The starting design was a 90-residue minibinder against a bacterial HNH endonuclease, or possibly one domain of it. All structures and binding changes described here were predicted by computation, not observed in experiments.

Target sequence: MANTPDKKRAIRKKLEEAHFASRMKCPYCGNDLEFFEISEEAIVVTHYIQNPDGTFSIEDTSIQSVGGSKLFCGACEEDLSELHQRFSEMIF

Starting design: SRKERFFRRVLRIARRILRRGKSPNRVVVIVRRIIYEGGTILKEYYVLDNDNLEPVRLSKKDAEKYALDFLRKYGEKARIFLIKALMALQ

Predicted structure:
Amino acid sequence: MANTPDKKRAIRKKLEEAHFASRMKCPYCGNDLEFFEISEEAIVVTHYIQNPDGTFSIEDTSIQSVGGSKLFCGACEEDLSELHQRFSEMIF
Amino acid sequence: SRKERFFRRVLRIARRILRRGKSPNRVVVIVRRIIYEGGTILKEYYVLDNDNLEPVRLSKKDAEKYALDFLRKYGEKARIFLIKALMALQ
Repeated sequence: MANTPDKKRAIRKKLEEAHFASRMKCPYCGNDLEFFEISEEAIVVTHYIQNPDGTFSIEDTSIQSVGGSKLFCGACEEDLSELHQRFSEMIF
Repeated sequence: SRKERFFRRVLRIARRILRRGKSPNRVVVIVRRIIYEGGTILKEYYVLDNDNLEPVRLSKKDAEKYALDFLRKYGEKARIFLIKALMALQ
């Protein structure tokens, strides 16, 4: 039997299982505890409100990513960006 | 502990980013550590930059102020990296 099609099917099945599992799991090493995301372009967004005397006060400040981000396994450091959408949903 | 080893690895990555920054850019790395603990989400913030390689733990507001002050100081030379480090606990 052809080995390449069987290997592709196995890899896709693992990815599908990771997408539907209740917990995120690194498909390379099995880590399910520790992940990190790196964003190389972040900006600071500041919201001001005007006081009754016409001066301005900072209402809120946030650090936001404007460029792409990459997700990594905290154990083996493999790029897990195919799981990035699920990681974002788990954090928020 | 495992938590300490993971976070030290994240900080090592942050320092690598700072060392590889190219002149004239000035780089700050904000590390947001996210800990799931019994259904609660805990967030810690740490800052490092080219001149301060030892991580400083700050409140969310103070980390954001640090980044704002950094942008004001260095303008278009400033670069901000954000690292979100997730640790799941039971």

The binder's third strand ran alongside a target strand, with binder Ile80, Leu82, Lys84, Leu86 and Ala88 making backbone hydrogen bonds to target Ala42, Ser39, Glu37, Phe35 and Leu33, respectively. On the binder's first helix, Phe6 and Ile13 rested on target Phe36, while Arg2 and Arg9 formed salt bridges with target Glu34 and Glu77. The second helix covered target Val44 and the stretch from Thr61 to Ile63.

## Trial 1: L86P

L86P, in the third strand, was predicted to be deleterious. Leucine had touched target Phe87 and made a backbone hydrogen bond with target Phe35. Proline, which has no amide hydrogen and fits strands poorly, kept neither interaction. Binder Ala88 also lost its bond to target Leu33, suggesting that this end of the pairing had frayed. The starting design remained the running best.

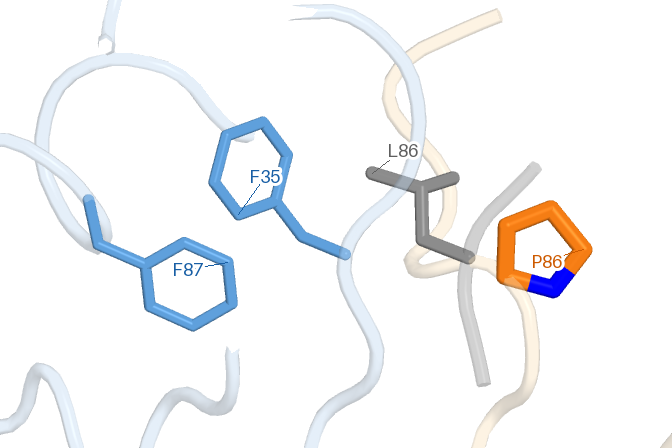
L86P beside target Phe35 and Phe87, with the old side chain gray, the new one orange and target residues blue. The close-ups each come from a single predicted structure, whose polar contacts are dashed; the text counts only contacts that most of the models share.

## Trial 2: R2K

R2K, in the first helix, was predicted to be neutral and was not kept. Lysine preserved the positive charge but only grazed target Glu34, where arginine had formed a salt bridge. That bridge apparently contributed little.

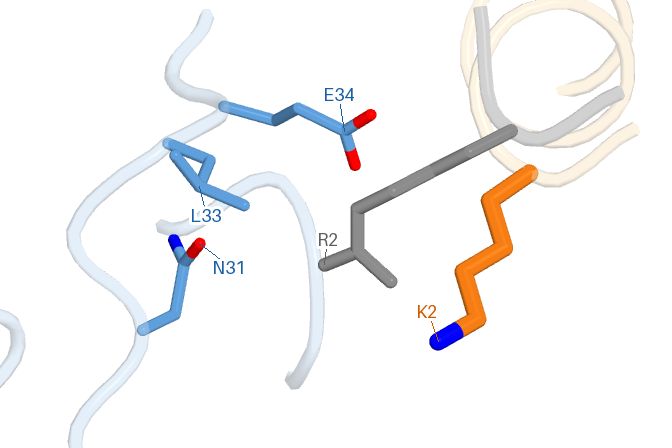
R2K with target Asn31, Leu33 and Glu34.

## Trial 3: L86Y

With L86Y, computed binding went up. Tyrosine retained leucine's backbone bond to target Phe35 and its contact with Phe87. It also lay against target Phe35, Glu37 and Ile91 and hydrogen-bonded to Glu37, which lost its salt bridge with binder Lys84. An aromatic ring tipped with a hydroxyl probably suits this hydrophobic patch with an acidic rim. The variant became the running best.

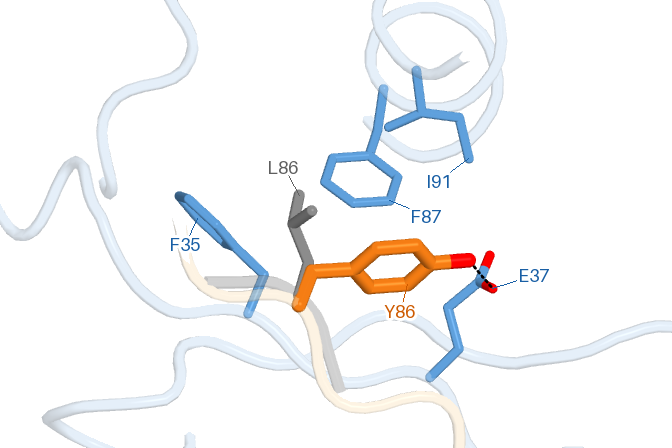
L86Y among target Phe35, Glu37, Phe87 and Ile91.

## Trial 4: L82G

L82G, in the third strand, was predicted to be tolerated but was not adopted. The backbone bond to target Ser39 survived removal of the side chain. Binder Arg32 and Arg79 gained salt bridges to target Glu41 and Glu40, perhaps offsetting lost hydrophobic contacts with target Ile63 and Val44.

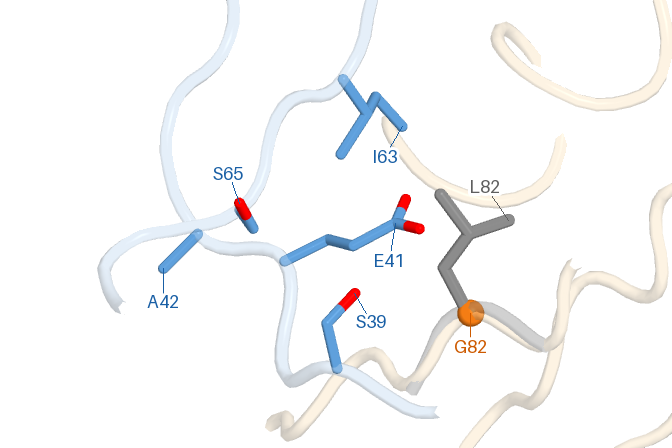
L82G with target Ser39, Glu41, Ala42 and Ile63.

## Trial 5: I80L

I80L left computed binding about level and was set aside. Like isoleucine, leucine at this third-strand position touched target Ala42 and bonded to its backbone. It also reached target Ile43, while binder Leu71 lost contact with target Val44.

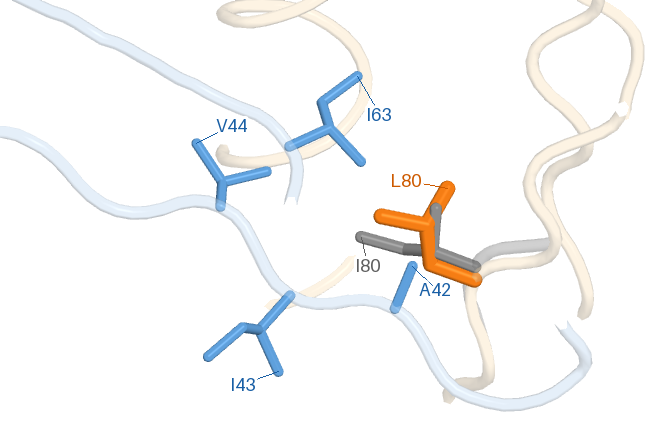
I80L near target Ala42, Ile43, Val44 and Ile63.

## Trial 6: F6L/I41L/L71F

F6L/I41L/L71F was predicted to be severely damaging and was discarded. In the first helix, Leu6 still met target Glu34 and Gly74 but lacked the ring's contact with Phe36. Binder Leu41, in the second strand, just brushed target Phe92, and Phe71, in the second helix, added target Ile43 to its Val44 contact. Losing the ring at position 6 is a plausible cause, but none of these changes was tested alone.

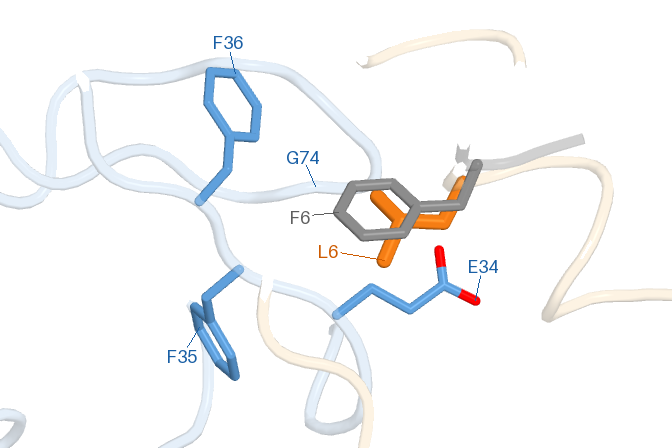
F6L with target Glu34, Phe35, Phe36 and Gly74.

## Trial 7: F6K/I80M/I83P

Computed binding went down sharply with F6K/I80M/I83P, which was dropped. Binder Phe6 and Ile83 had both leaned on target Phe36, and Ile80 had paired with target Ala42. The variant could not be placed reliably on the target, so its contacts are unknown. A proline within the pairing strand and a charge beside an aromatic surface could each have contributed.

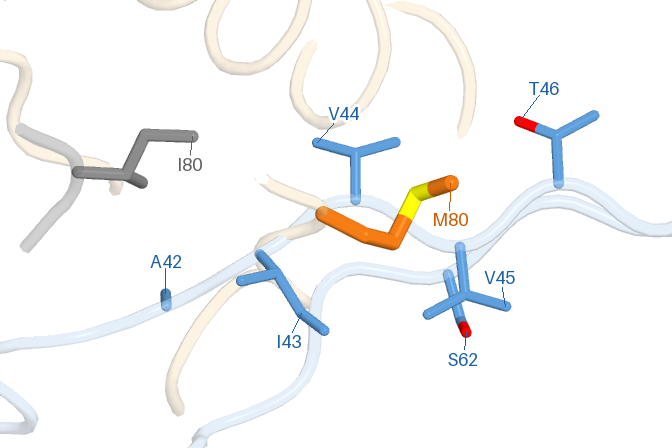
I80M, with the variant laid onto the earlier design's pose, near target Ala42, Ile43 and Val44.

## Trial 8: E64L/L68R/F81I

E64L/L68R/F81I was predicted to be advantageous, and all three changes entered the running best. In the second helix, Leu64 covered target Ser62 as well as the Thr61 and Ile63 that glutamate had touched. It also removed a negative charge that had sat near target Asp60 in the starting design. Binder Arg68 traded leucine's contact with target Val44 for a hydrogen bond to Thr46, while Ile81 in the third strand stayed against target Glu40. A better chemical match at position 64 may explain the gain, though its share was not isolated.

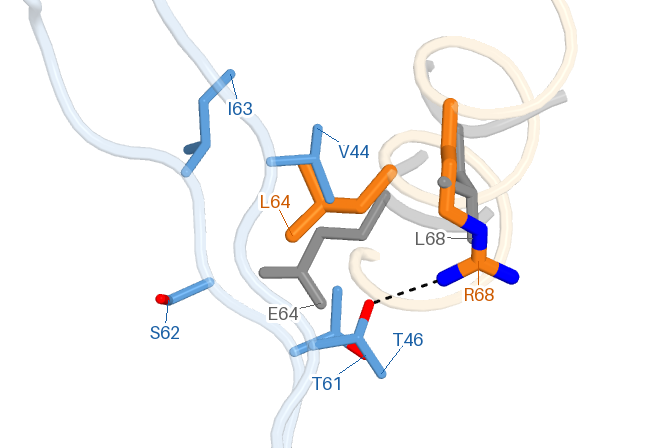
E64L/L68R with target Val44, Thr46, Thr61, Ser62 and Ile63.

## Trial 9: I83Q/A85V/Q90L

I83Q/A85V/Q90L was predicted to be deleterious and was not kept. In the third strand, Gln83 still touched target Ile38, and Val85 stayed at the fringe of target Phe35 and Phe36. The binder's terminal Leu90 made no lasting contact. Farther away, binder Arg2 lost its salt bridge to target Glu34, and Arg9 its hydrogen bond to target Gly74. The contacts do not reveal which change was responsible.

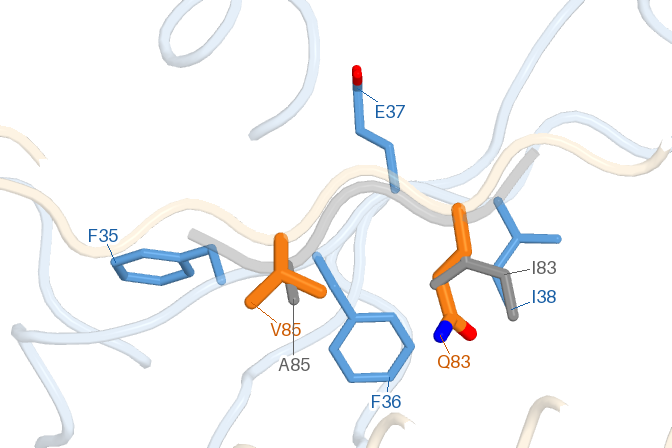
I83Q/A85V beside target Phe35, Phe36, Glu37 and Ile38.

## Trial 10: M87L

M87L, late in the third strand, was predicted to be neutral. Leucine sat more closely against target Leu33 and Glu34 than methionine had, while binder Phe6 slipped off target Phe36. The running best stayed as it was.

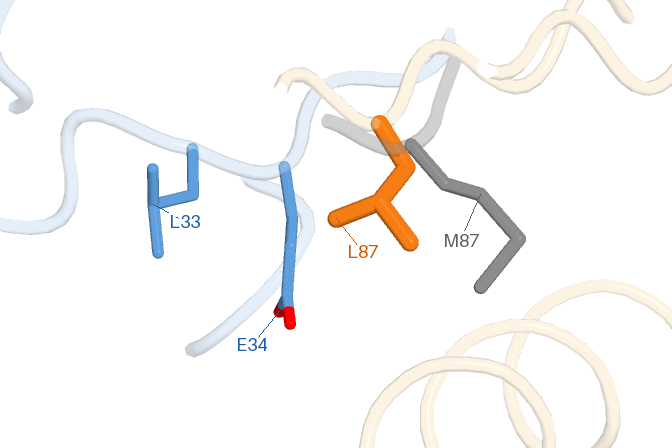
M87L with target Leu33 and Glu34.

## Trial 11: I13V/I80L/L82V

With I13V/I80L/L82V, computed binding went down, and the variant was rejected. Binder Val13 still touched target Phe36, Leu80 added target Ile43, and Val82 kept its links to target Ser39 and Ile63. The losses lay elsewhere, including the contact of binder Tyr86's side chain with target Phe35, which may reflect a small shift along the strand.

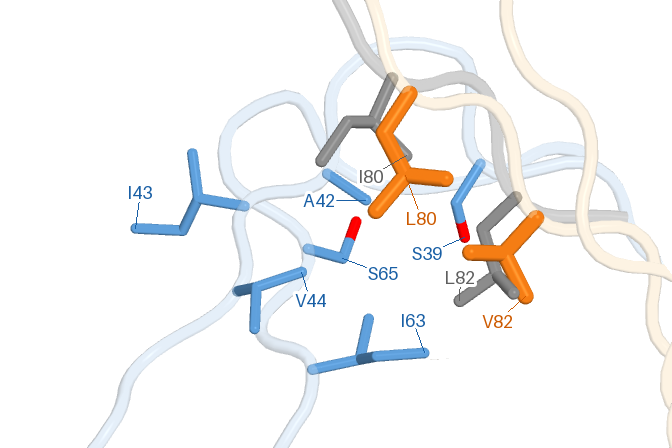
I80L/L82V near target Ser39, Ala42, Ile43 and Ile63.

## Trial 12: L82V

L82V alone was predicted to be damaging and was not kept, making it a likely contributor to the previous result. Valine held the backbone bond to target Ser39 but lost leucine's contact with Ile63, and binder Tyr86 no longer lay against target Glu37. Size alone is a poor explanation, since glycine had been tolerated in an earlier background. Valine's branching next to the backbone may fit badly here.

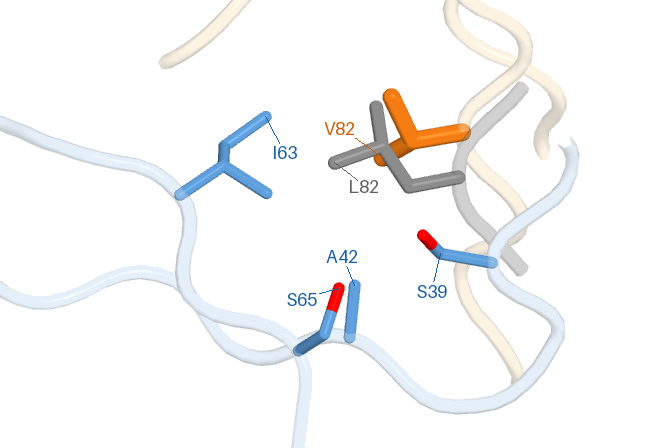
L82V with target Ser39, Ala42, Ile63 and Ser65.

## Trial 13: F6I/I30V/I83E

F6I/I30V/I83E was predicted to be strongly deleterious and was discarded. Binder Ile6 kept target Glu34 but lost Phe36 and Gly74, while Val30, in the first strand, still met target Ile63. Binder Glu83 only skimmed target Ile38, where isoleucine had rested, and brought a like charge near target Glu37. Both the missing ring and charge repulsion could have mattered.

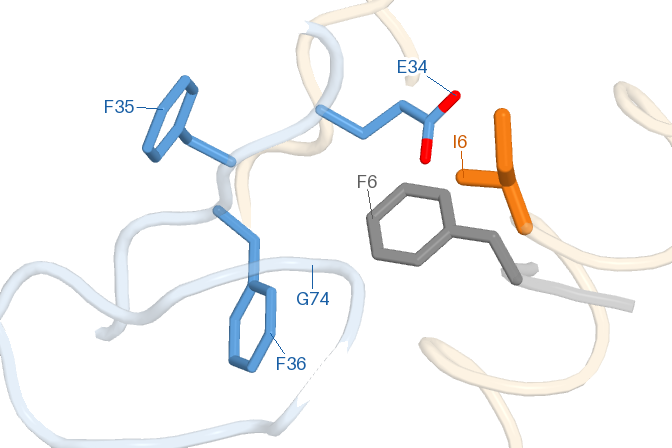
F6I beside target Glu34, Phe35, Phe36 and Gly74.

## Trial 14: R32E/L53P/I80L

Computed binding hardly moved with R32E/L53P/I80L, so the running best stood. Glu32, in the binder's first strand, gave up arginine's faint contact with target Ile63, and loop position 53 had no stable contact before or after. Binder Leu80 extended to target Ile43 and Ile63, again without a net gain.

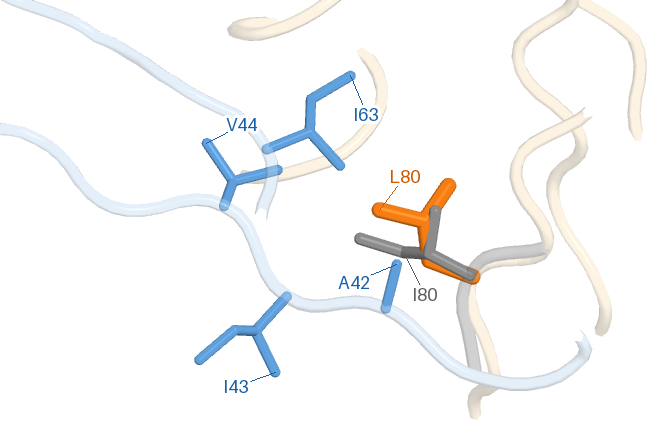
I80L with target Ala42, Ile43, Val44 and Ile63.

## Trial 15: I13V

I13V, in the first helix, was predicted to be tolerated but was not carried forward. The smaller valine still reached target Phe36, so isoleucine's extra carbon seemed dispensable.

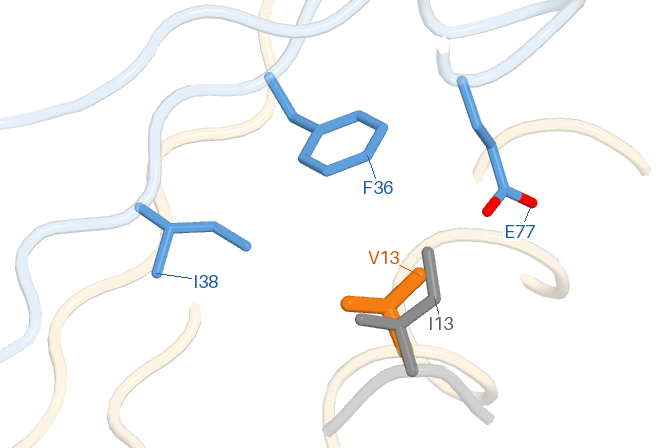
I13V near target Phe36, Ile38 and Glu77.

## Trial 16: R2N

R2N was predicted to be neutral and was not adopted. Asparagine lost arginine's contact with target Leu33 and its salt bridge to Glu34. Together with R2K, this suggested that binder position 2 needed neither the bridge nor the charge.

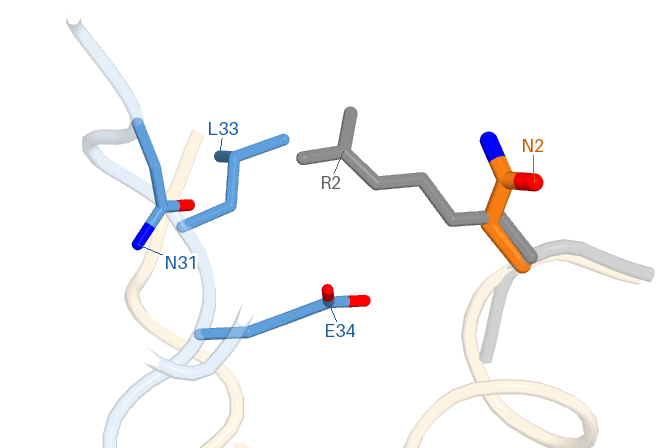
R2N with target Asn31, Leu33 and Glu34.

## Trial 17: L82F

L82F left computed binding essentially unchanged, and leucine stayed. Phenylalanine made the same backbone bond to target Ser39 and likewise touched Ile63. There appeared to be room for a ring, but it found no new partner.

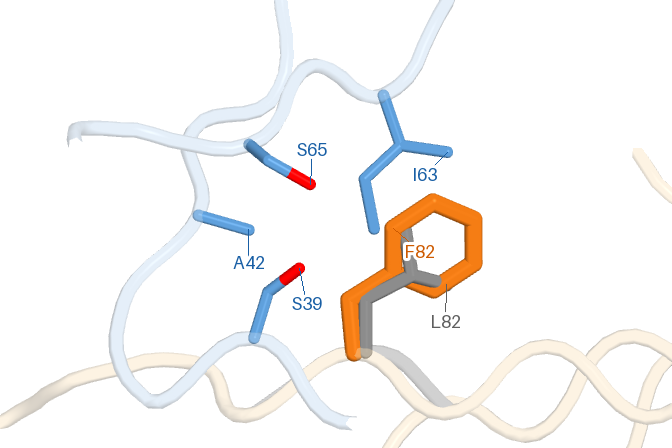
L82F beside target Ser39, Ala42, Ile63 and Ser65.

## Trial 18: L64D/A67N/L82A

Computed binding went down steeply with L64D/A67N/L82A, which was dropped. Binder Asp64 kept target Thr61 but lost Ser62 and Ile63, and Asn67, in the same helix, made only glancing contacts. Binder Ala82 retained its backbone bond but no longer reached target Ile63, and Arg68 lost its hydrogen bond to target Thr46. A cost for returning an acid to position 64 would agree with trial 8, although both trials combined several changes.

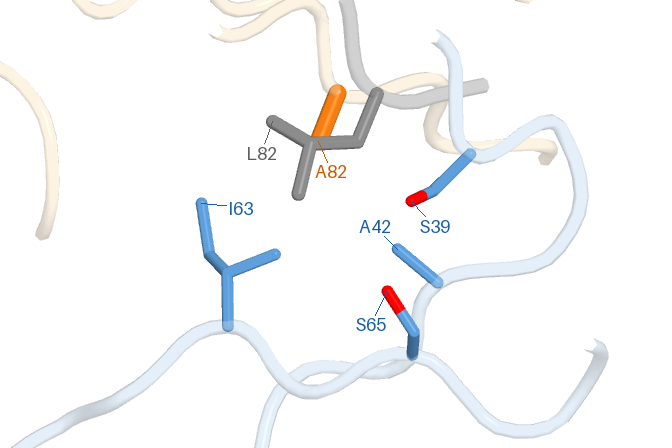
L82A with target Ser39, Ala42, Ile63 and Ser65.

## Trial 19: V10I/R32E/M87L

V10I/R32E/M87L was predicted to be beneficial and became the running best. In the first helix, Ile10 lay on target Phe36 as valine had, while binder Phe6 moved off that ring. Binder Glu32 had no lasting contact, and Leu87 settled against target Glu34. M87L had been neutral alone and R32E neutral in another combination, so fuller coverage of target Phe36 by isoleucine is a reasonable guess. However, V10I was never tested alone, and the changes may have acted together.

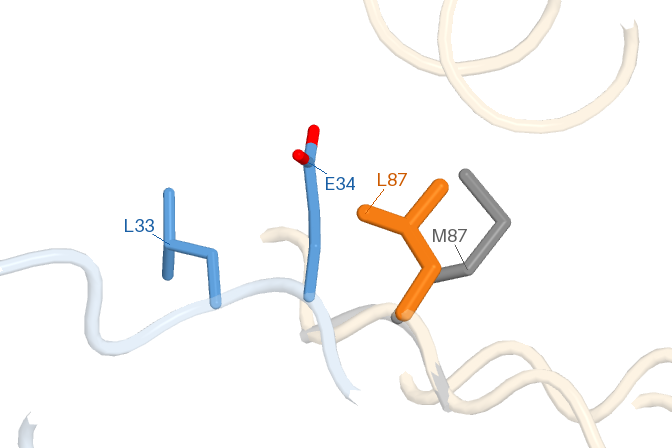
M87L beside target Leu33 and Glu34.

## The final design and what the target wants

The overall best came from trial 19 and carried V10I/R32E/E64L/L68R/F81I/L86Y/M87L. Its computed binding was far better than that of the starting design, and its interface was predicted with confidence.

Final design: SRKERFFRRILRIARRILRRGKSPNRVVVIVERIIYEGGTILKEYYVLDNDNLEPVRLSKKDALKYARDFLRKYGEKARIILIKAYLALQ

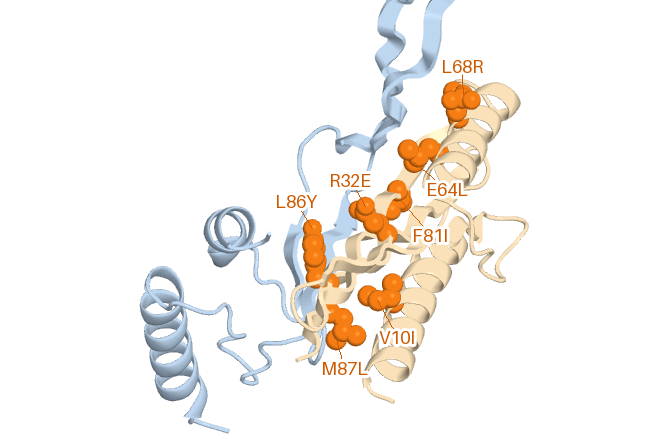
The final complex, with the target pale blue, the binder pale orange and side chains that differ from the start as orange spheres.

The predictions favor a binder strand that pairs with the target from Leu33 to Ala42, through the backbone of binder positions 80, 82, 84, 86 and 88. The clearest side-chain preference is for tyrosine at 86, which meets target Phe35, Phe87 and Ile91 and hydrogen-bonds to Glu37. Binder position 80 accepts isoleucine or leucine, and 82 accepts leucine, phenylalanine or, in an earlier background, glycine.

Around that strand, the predictions favor hydrophobic cover for target Phe36, supplied by binder Ile10 and Ile13, and for target Val44 and Ile63, supplied by binder Leu64. The preferences at 10 and 64 rest on combined changes. Binder Arg9 and Arg12 pair with target Glu77, and Arg79 with target Glu40, but their importance was not tested, and the salt bridges of binder Arg2 and Lys84 appeared dispensable.

The changes most clearly disfavored are proline at binder position 86 and valine at 82. It also seems prudent to keep Phe6 and to avoid proline or polar residues at 83 and an acid at 64. Every variant that introduced one of those changes was predicted to bind worse, although each carried other changes too.